# A nanobody against the helical face of a Kamptonema tetratricopeptide repeat protein

The nanobody covered a largely helical surface of a tetratricopeptide repeat protein from Kamptonema, where a methionine and several tyrosines lay among charged side chains. All structures were computed, and each statement about binding was a prediction drawn from a modeled interface score, not a measurement.

Target sequence: MKEEIEADYIKAERAYMQGEYAQAVAIIDLLAEKFPDCPSVHLFRGYIYGYGLEEYEIATQEYELVLTLAPHDQELVNNALRGTVYNETLLKVRQNQTRR

Starting nanobody: QVQLQESGGGLVQAGGSLRLSCAASGGASSFFRRGWFRQAPGKEREFVAASTAFARSKYYADSVRGRFTISRDNAKNTVYLEMNSLKPEDTAVYYCAAADGPLPLYPDASGYQFWGQGTQVTVSS

In silico complex, binder last:
């Protein structure tokens, strides 16, 4: 990972881990625009939107993009699929509570 | 099955140093986050330190910041807690923990799925 990506990635992760989701989103969105073909950036963007902001549809789209960009990277694939299952589970809970 | 084993606890005088180790075995080798918690007699388990695998970010409770260092050795699948300038208040059973997913809020014990059995650290005056 290039030094620029690594530095901003670390800042986004720190914000995310501290619950500063607006800051994490601001950084990771810029990284995704700058490096749209980097599957690690999309994986982490999925984490922030799904696990942090409970924006499950956006997170699932990011995980699907990871699978498209790096279909043979087993670690990235496994992480994207785990995130998708998490999102699907939480969407079912939300739908049951809101009658959608 | 994932198993975590702590080692390196013991008795040390105030101002002294100690290094704890936590070796992981079984299951998938990737963990999003490794952490250390501690529990003194009669108190709730509290967060000490955490480290992430990919960003190599490190997080510390305020009470240990500047004195404790978390680090890792990927070849051994082991994380360490280097404890310096130890105080009697650091006396506790220390537990290592691992999270297999990217849950936020690293100081919350509920975000860690795997736990070691603990190692006693005693700091005497």

Numbering ran sequentially along each chain, not by an antibody scheme, and residues belong to the binder unless marked as the target's. Each round modified the incumbent, the best design so far.

## Loop contacts with the target helices

Round 1 combined Y59→E in CDR2 with Y106→M in CDR3. Y59 had hydrogen-bonded to target E13 and lain against target R14, and both tyrosines had touched target M17. The pair was expected to reduce affinity. No reliable pose emerged; losing aromatic cover around the methionine was a plausible cause, but neither replacement could be blamed alone.

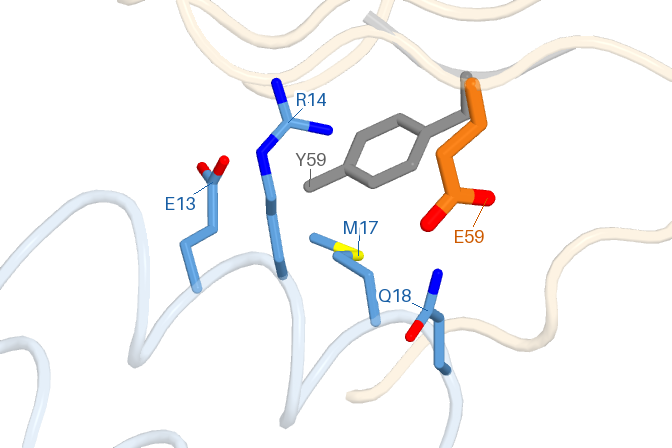
Y59→E overlaid on the earlier pose, with the old side chain gray, the new one orange and target E13, R14, M17 and Q18 blue. These views use one predicted model apiece and draw its polar contacts as dashes; a bond that most other predictions lack is treated as absent in the text.

Round 2 paired F54→M, at a CDR2 position without steady contact, with P104→G, at a CDR3 proline resting on target Y16 and Y21. The score was essentially unchanged. The variant could not be placed confidently, so its apparent tolerance of losing the proline went unexplained.

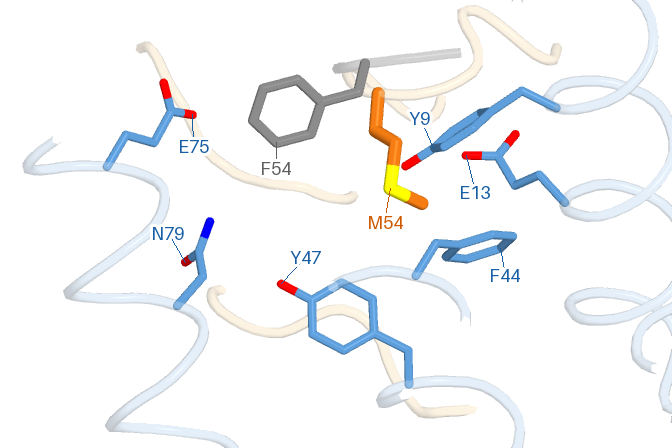
F54→M overlaid on the earlier pose, near target Y9, F44, Y47 and E75.

In round 3, P104→D alone altered the same proline beside target Y16 and Y21. This variant was inferior by the score. Its pose was uncertain, but a carboxylate may have been harder than glycine to accommodate against aromatic rings.

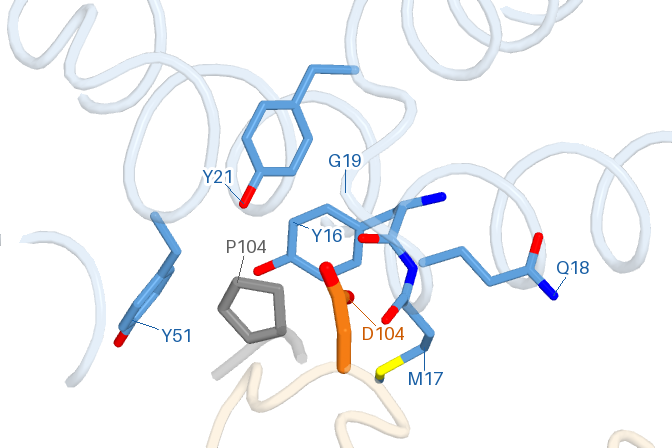
P104→D overlaid on the earlier pose, near target Y16, M17 and Y21.

Round 4 made R56→I in CDR2, where arginine had formed a salt bridge with target E6. Lower affinity was expected. No dependable pose was available, although isoleucine's inability to pair with glutamate offered a likely reason.

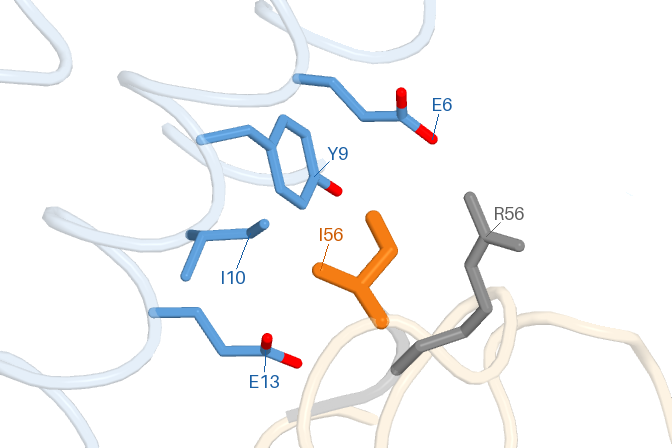
R56→I with target E6, Y9, I10 and E13.

Round 5 tested F32→N in CDR1, replacing a ring that had leaned on target Y47. The score put it below the incumbent. The new contacts were unresolved; a small polar amide was presumably a poor substitute for aromatic packing.

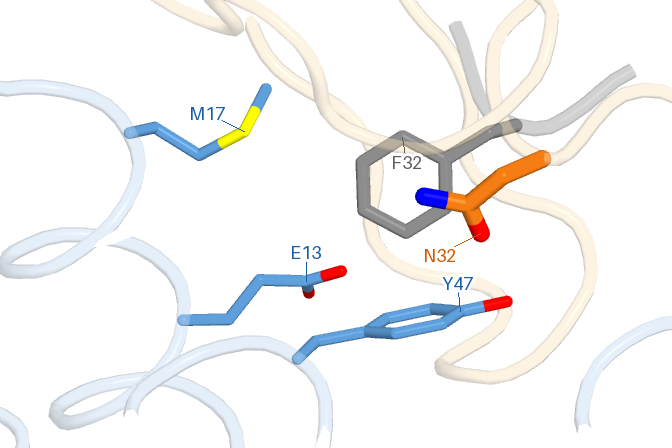
F32→N with target E13, M17 and Y47.

## The surface around target R82 and E75

Round 6 introduced G101→L in CDR3, where glycine had only grazed target R82. The replacement was expected to enhance affinity greatly, and the variant became the incumbent. Leucine lightly touched target Y51 and R82, while F32 gained contact with target F44. Hydrogen bonds from Y59 to target E13 and from the L105 backbone to target M17 disappeared. Leucine may have filled space or restrained the loop, but its modest contacts did not explain so large a gain.

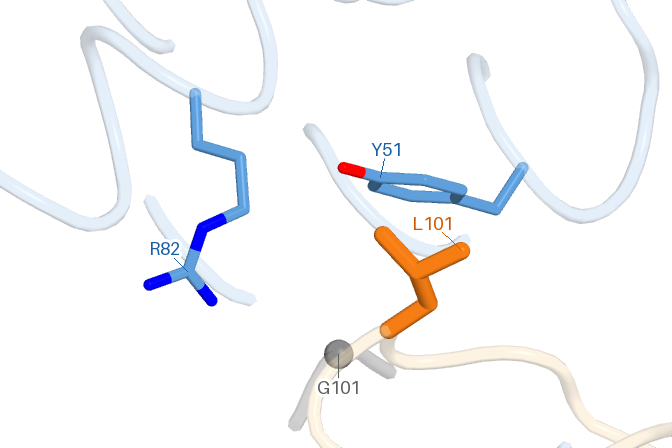
G101→L with target Y51 and R82.

Round 7 joined S30→D in CDR1 to A53→R in CDR2. S30 had hydrogen-bonded to target E75, whereas A53 had lacked a steady partner. The result was superior by the score, and both replacements were carried forward. D30 made no stable contact, R53 formed a salt bridge with target E75, and Y106 gained a backbone hydrogen bond to target M17. Exchanging a neutral bond for a charge pair may have helped, although neither replacement was tested separately.

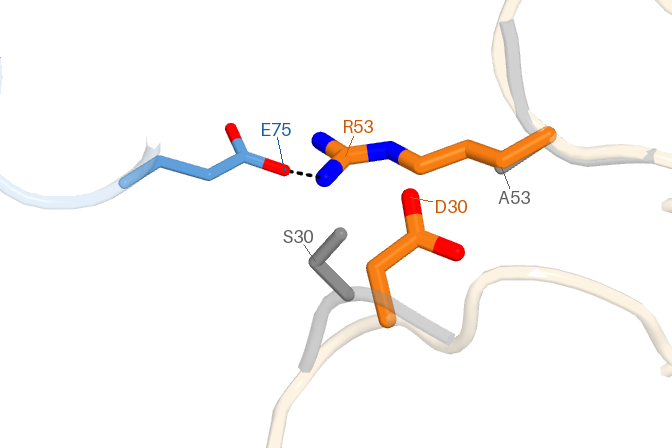
S30→D and A53→R with target E75.

## The helix bearing target E13 and M17

Round 8 made Y106→E, at a residue that had held target M17 through both packing and a backbone hydrogen bond. It was expected to reduce affinity. Glutamate found no lasting partner. P104 and L105 came against target M17, but R33 lost contact with it, and F32 left target F44. A charged side chain probably suited the nonpolar methionine poorly.

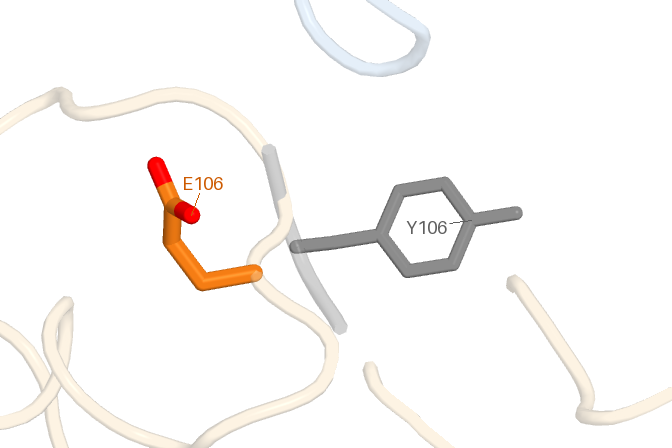
Y106→E, with the old binder overlaid on the new pose and no target residue near enough to be drawn.

Round 9 combined Y59→V with D100→N in CDR3. In the incumbent, Y59 had contacted target E13, R14 and M17, and D100 had engaged target R82 through a salt bridge and a backbone hydrogen bond. By the score, the variant was far inferior. It had no trustworthy pose, and the missing ring, the missing charge or both could have been responsible.

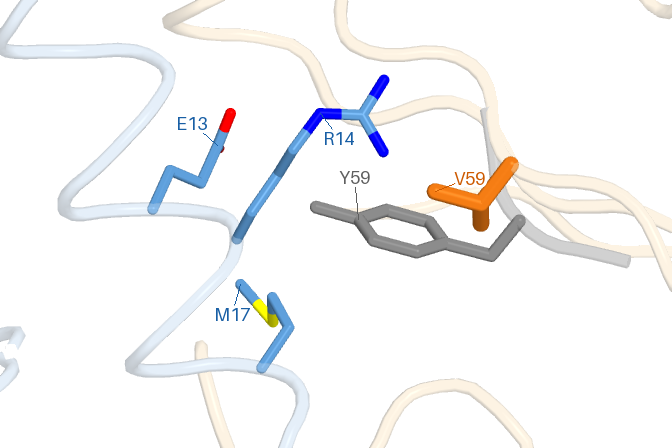
Y59→V with target E13, R14 and M17.

Round 10 brought A28→S in CDR1 together with S57→N in CDR2. A28 had made no steady contact, and S57 had hydrogen-bonded to target E13. Enhanced affinity was expected, and both entered the incumbent. S28 remained unengaged. N57 kept the bond to target E13, added bonds to target R14 and the backbone of target I10, and also lay against that arginine. The longer amide's reach was the likelier explanation, though its effect was not isolated.

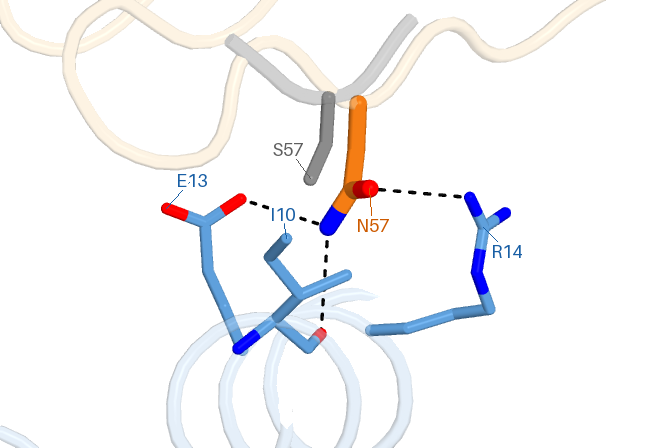
S57→N with target I10, E13 and R14.

## Backbone and ring contacts at target M17

Round 11 tested R33→L in CDR1 with L105→G in CDR3. R33 had rested against target M17, and L105 had bonded to it backbone to backbone. The pair proved inferior by the score. Both contacts survived and F54 reached target E75, but D100 lost its bonds to target R82, and Y106 lost its backbone bond to target M17. Glycine may have loosened CDR3.

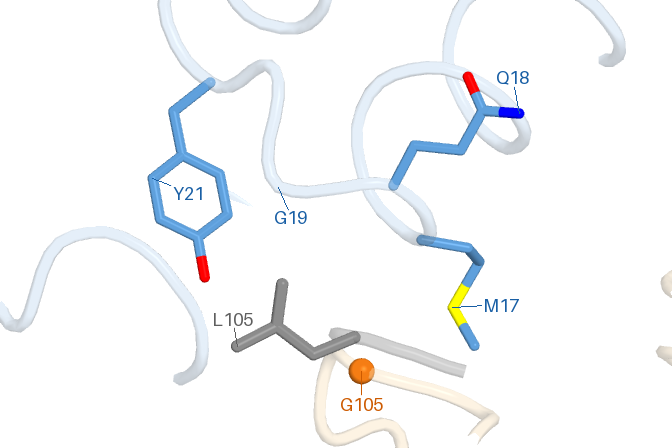
L105→G with target M17, Q18, G19 and Y21.

Round 12 repeated L105→G, at that backbone link to target M17, alongside S29→T at a CDR1 position with no regular partner. This combination was also expected to reduce affinity. T29 stayed unengaged and G105 kept its bond, yet the neighboring Y106 backbone bond vanished again. The recurrence pointed toward glycine's flexibility without proving it responsible.

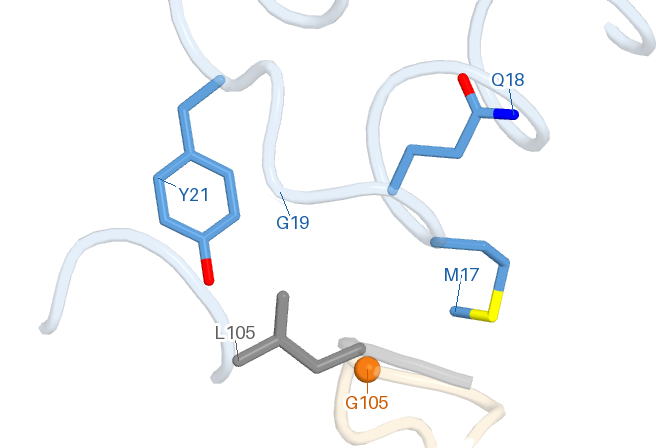
L105→G beside target M17, Q18, G19 and Y21.

In round 13, Y59→L replaced a ring then lying across target R14 and M17. A large reduction in affinity was expected. Leucine touched only the methionine, to which L105 and Y106 both lost their backbone bonds, while D30 met target E75. Consistent with the earlier glutamate and valine variants, the position seemed to need tyrosine's broad ring, not simply a nonpolar group.

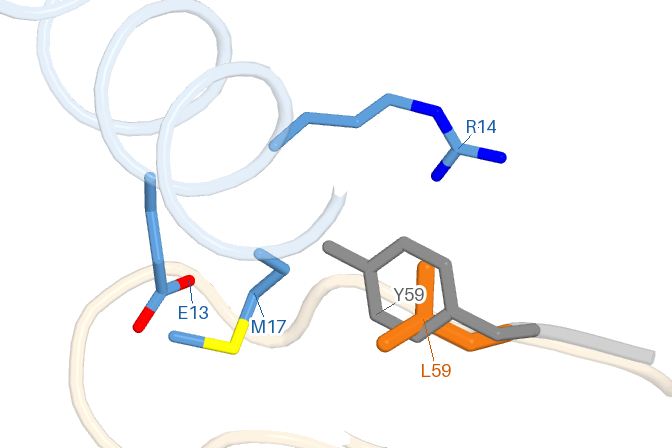
Y59→L with target E13, R14 and M17.

Round 14 made Y106→F, removing the hydroxyl from a residue that had touched target M17 and Q18 and bonded to the methionine's backbone. The variant was markedly inferior by the score. Phenylalanine retained only the packing against target M17. The hydroxyl may have helped position the residue, but the contacts did not explain why so small a change cost so much.

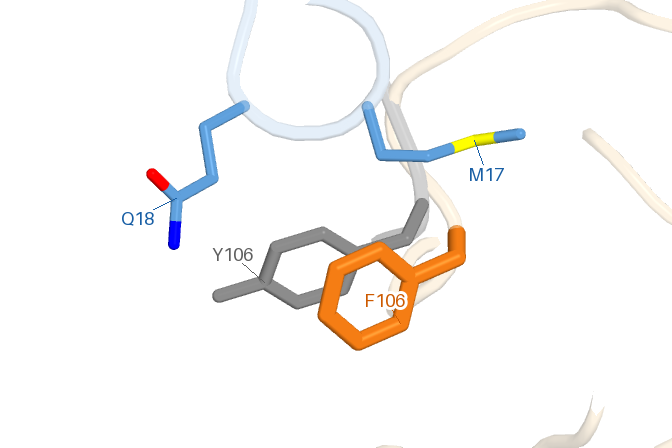
Y106→F with target M17 and Q18.

## The target's tyrosine cluster and neighboring methionine

Round 15 introduced P102→E in CDR3. The proline had nestled against target Y47 and Y51, with its backbone hydrogen-bonded to target Y16. The replacement was expected to reduce affinity sharply. No convincing pose was found; glutamate probably both relaxed the loop's shape and brought a charge into an aromatic patch.

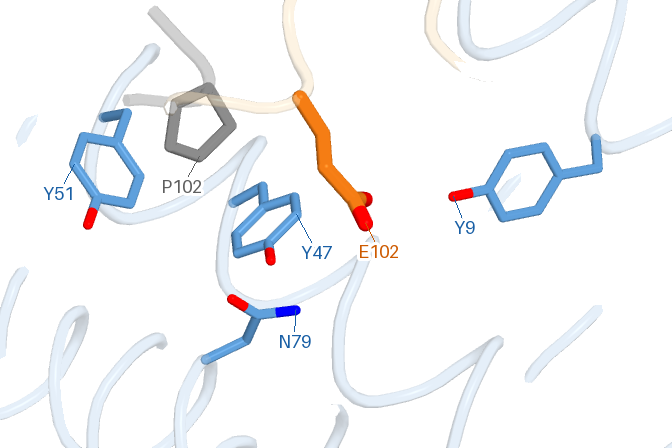
P102→E overlaid on the earlier pose, near target Y9, Y47, Y51 and N79.

Round 16 combined R33→L, at the contact with target M17, with G111→N at a CDR3 position lacking steady contact. The score stayed about level, and the incumbent was retained. L33 still touched the methionine, suggesting that leucine could stand in for arginine's hydrocarbon stem. R56 gained contact with target I10, A55 left target I10 and E13, and D100 lost its salt bridge to target R82, all with little net effect.

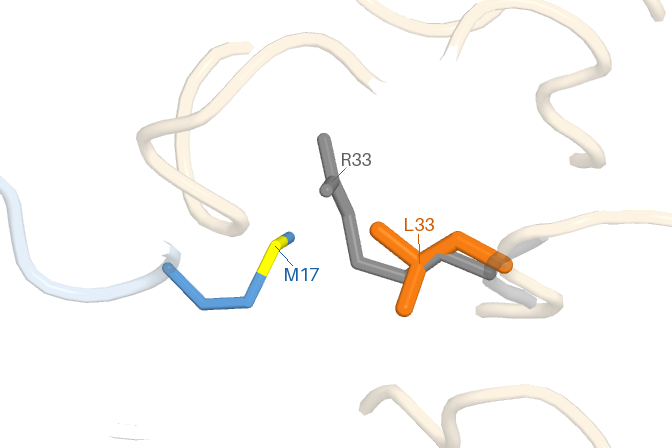
R33→L with target M17.

## The interface as a whole

The best design was the incumbent established in round 10, carrying A28→S, S30→D, A53→R, S57→N and G101→L. It was far superior to the start by the score, and its interface was predicted with moderate confidence.

Final nanobody: QVQLQESGGGLVQAGGSLRLSCAASGGSSDFFRRGWFRQAPGKEREFVAASTRFARNKYYADSVRGRFTISRDNAKNTVYLEMNSLKPEDTAVYYCAAADLPLPLYPDASGYQFWGQGTQVTVSS

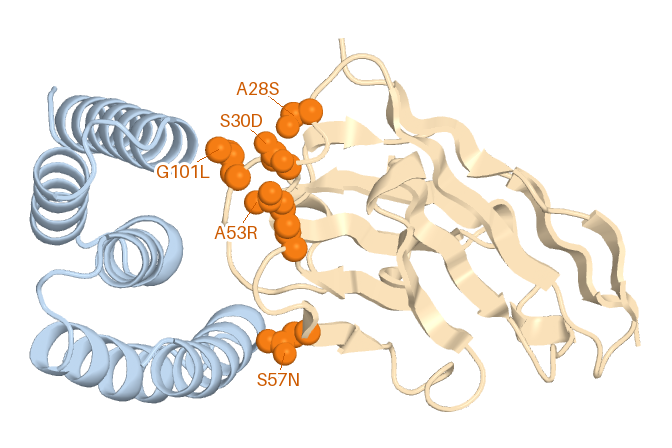
The final complex, with the target pale blue, the binder pale orange and side chains that differ from the start shown as orange spheres.

The predictions favored a binder that surrounded target M17, with tyrosines at positions 59 and 106, support from F32 and R33, and backbone bonds from L105 and Y106. Against the target's tyrosines and R82, they favored a nonpolar CDR3 stretch, especially leucine at 101 and proline at 102. Near target E13 and R14, they favored hydrogen-bonding side chains, T52 and probably N57, with arginine preferred to isoleucine at 56.

Evidence for individual salt bridges was weaker. The D100 bridge was once lost without a net penalty, and the R53 bridge was absent from the final model, where D30 sat near the like charge of target E75. The predictions argued against acidic residues at 102, 104 and 106, asparagine at 32, probably glycine at 105, and every tested substitute for Y59 or Y106, even phenylalanine at 106.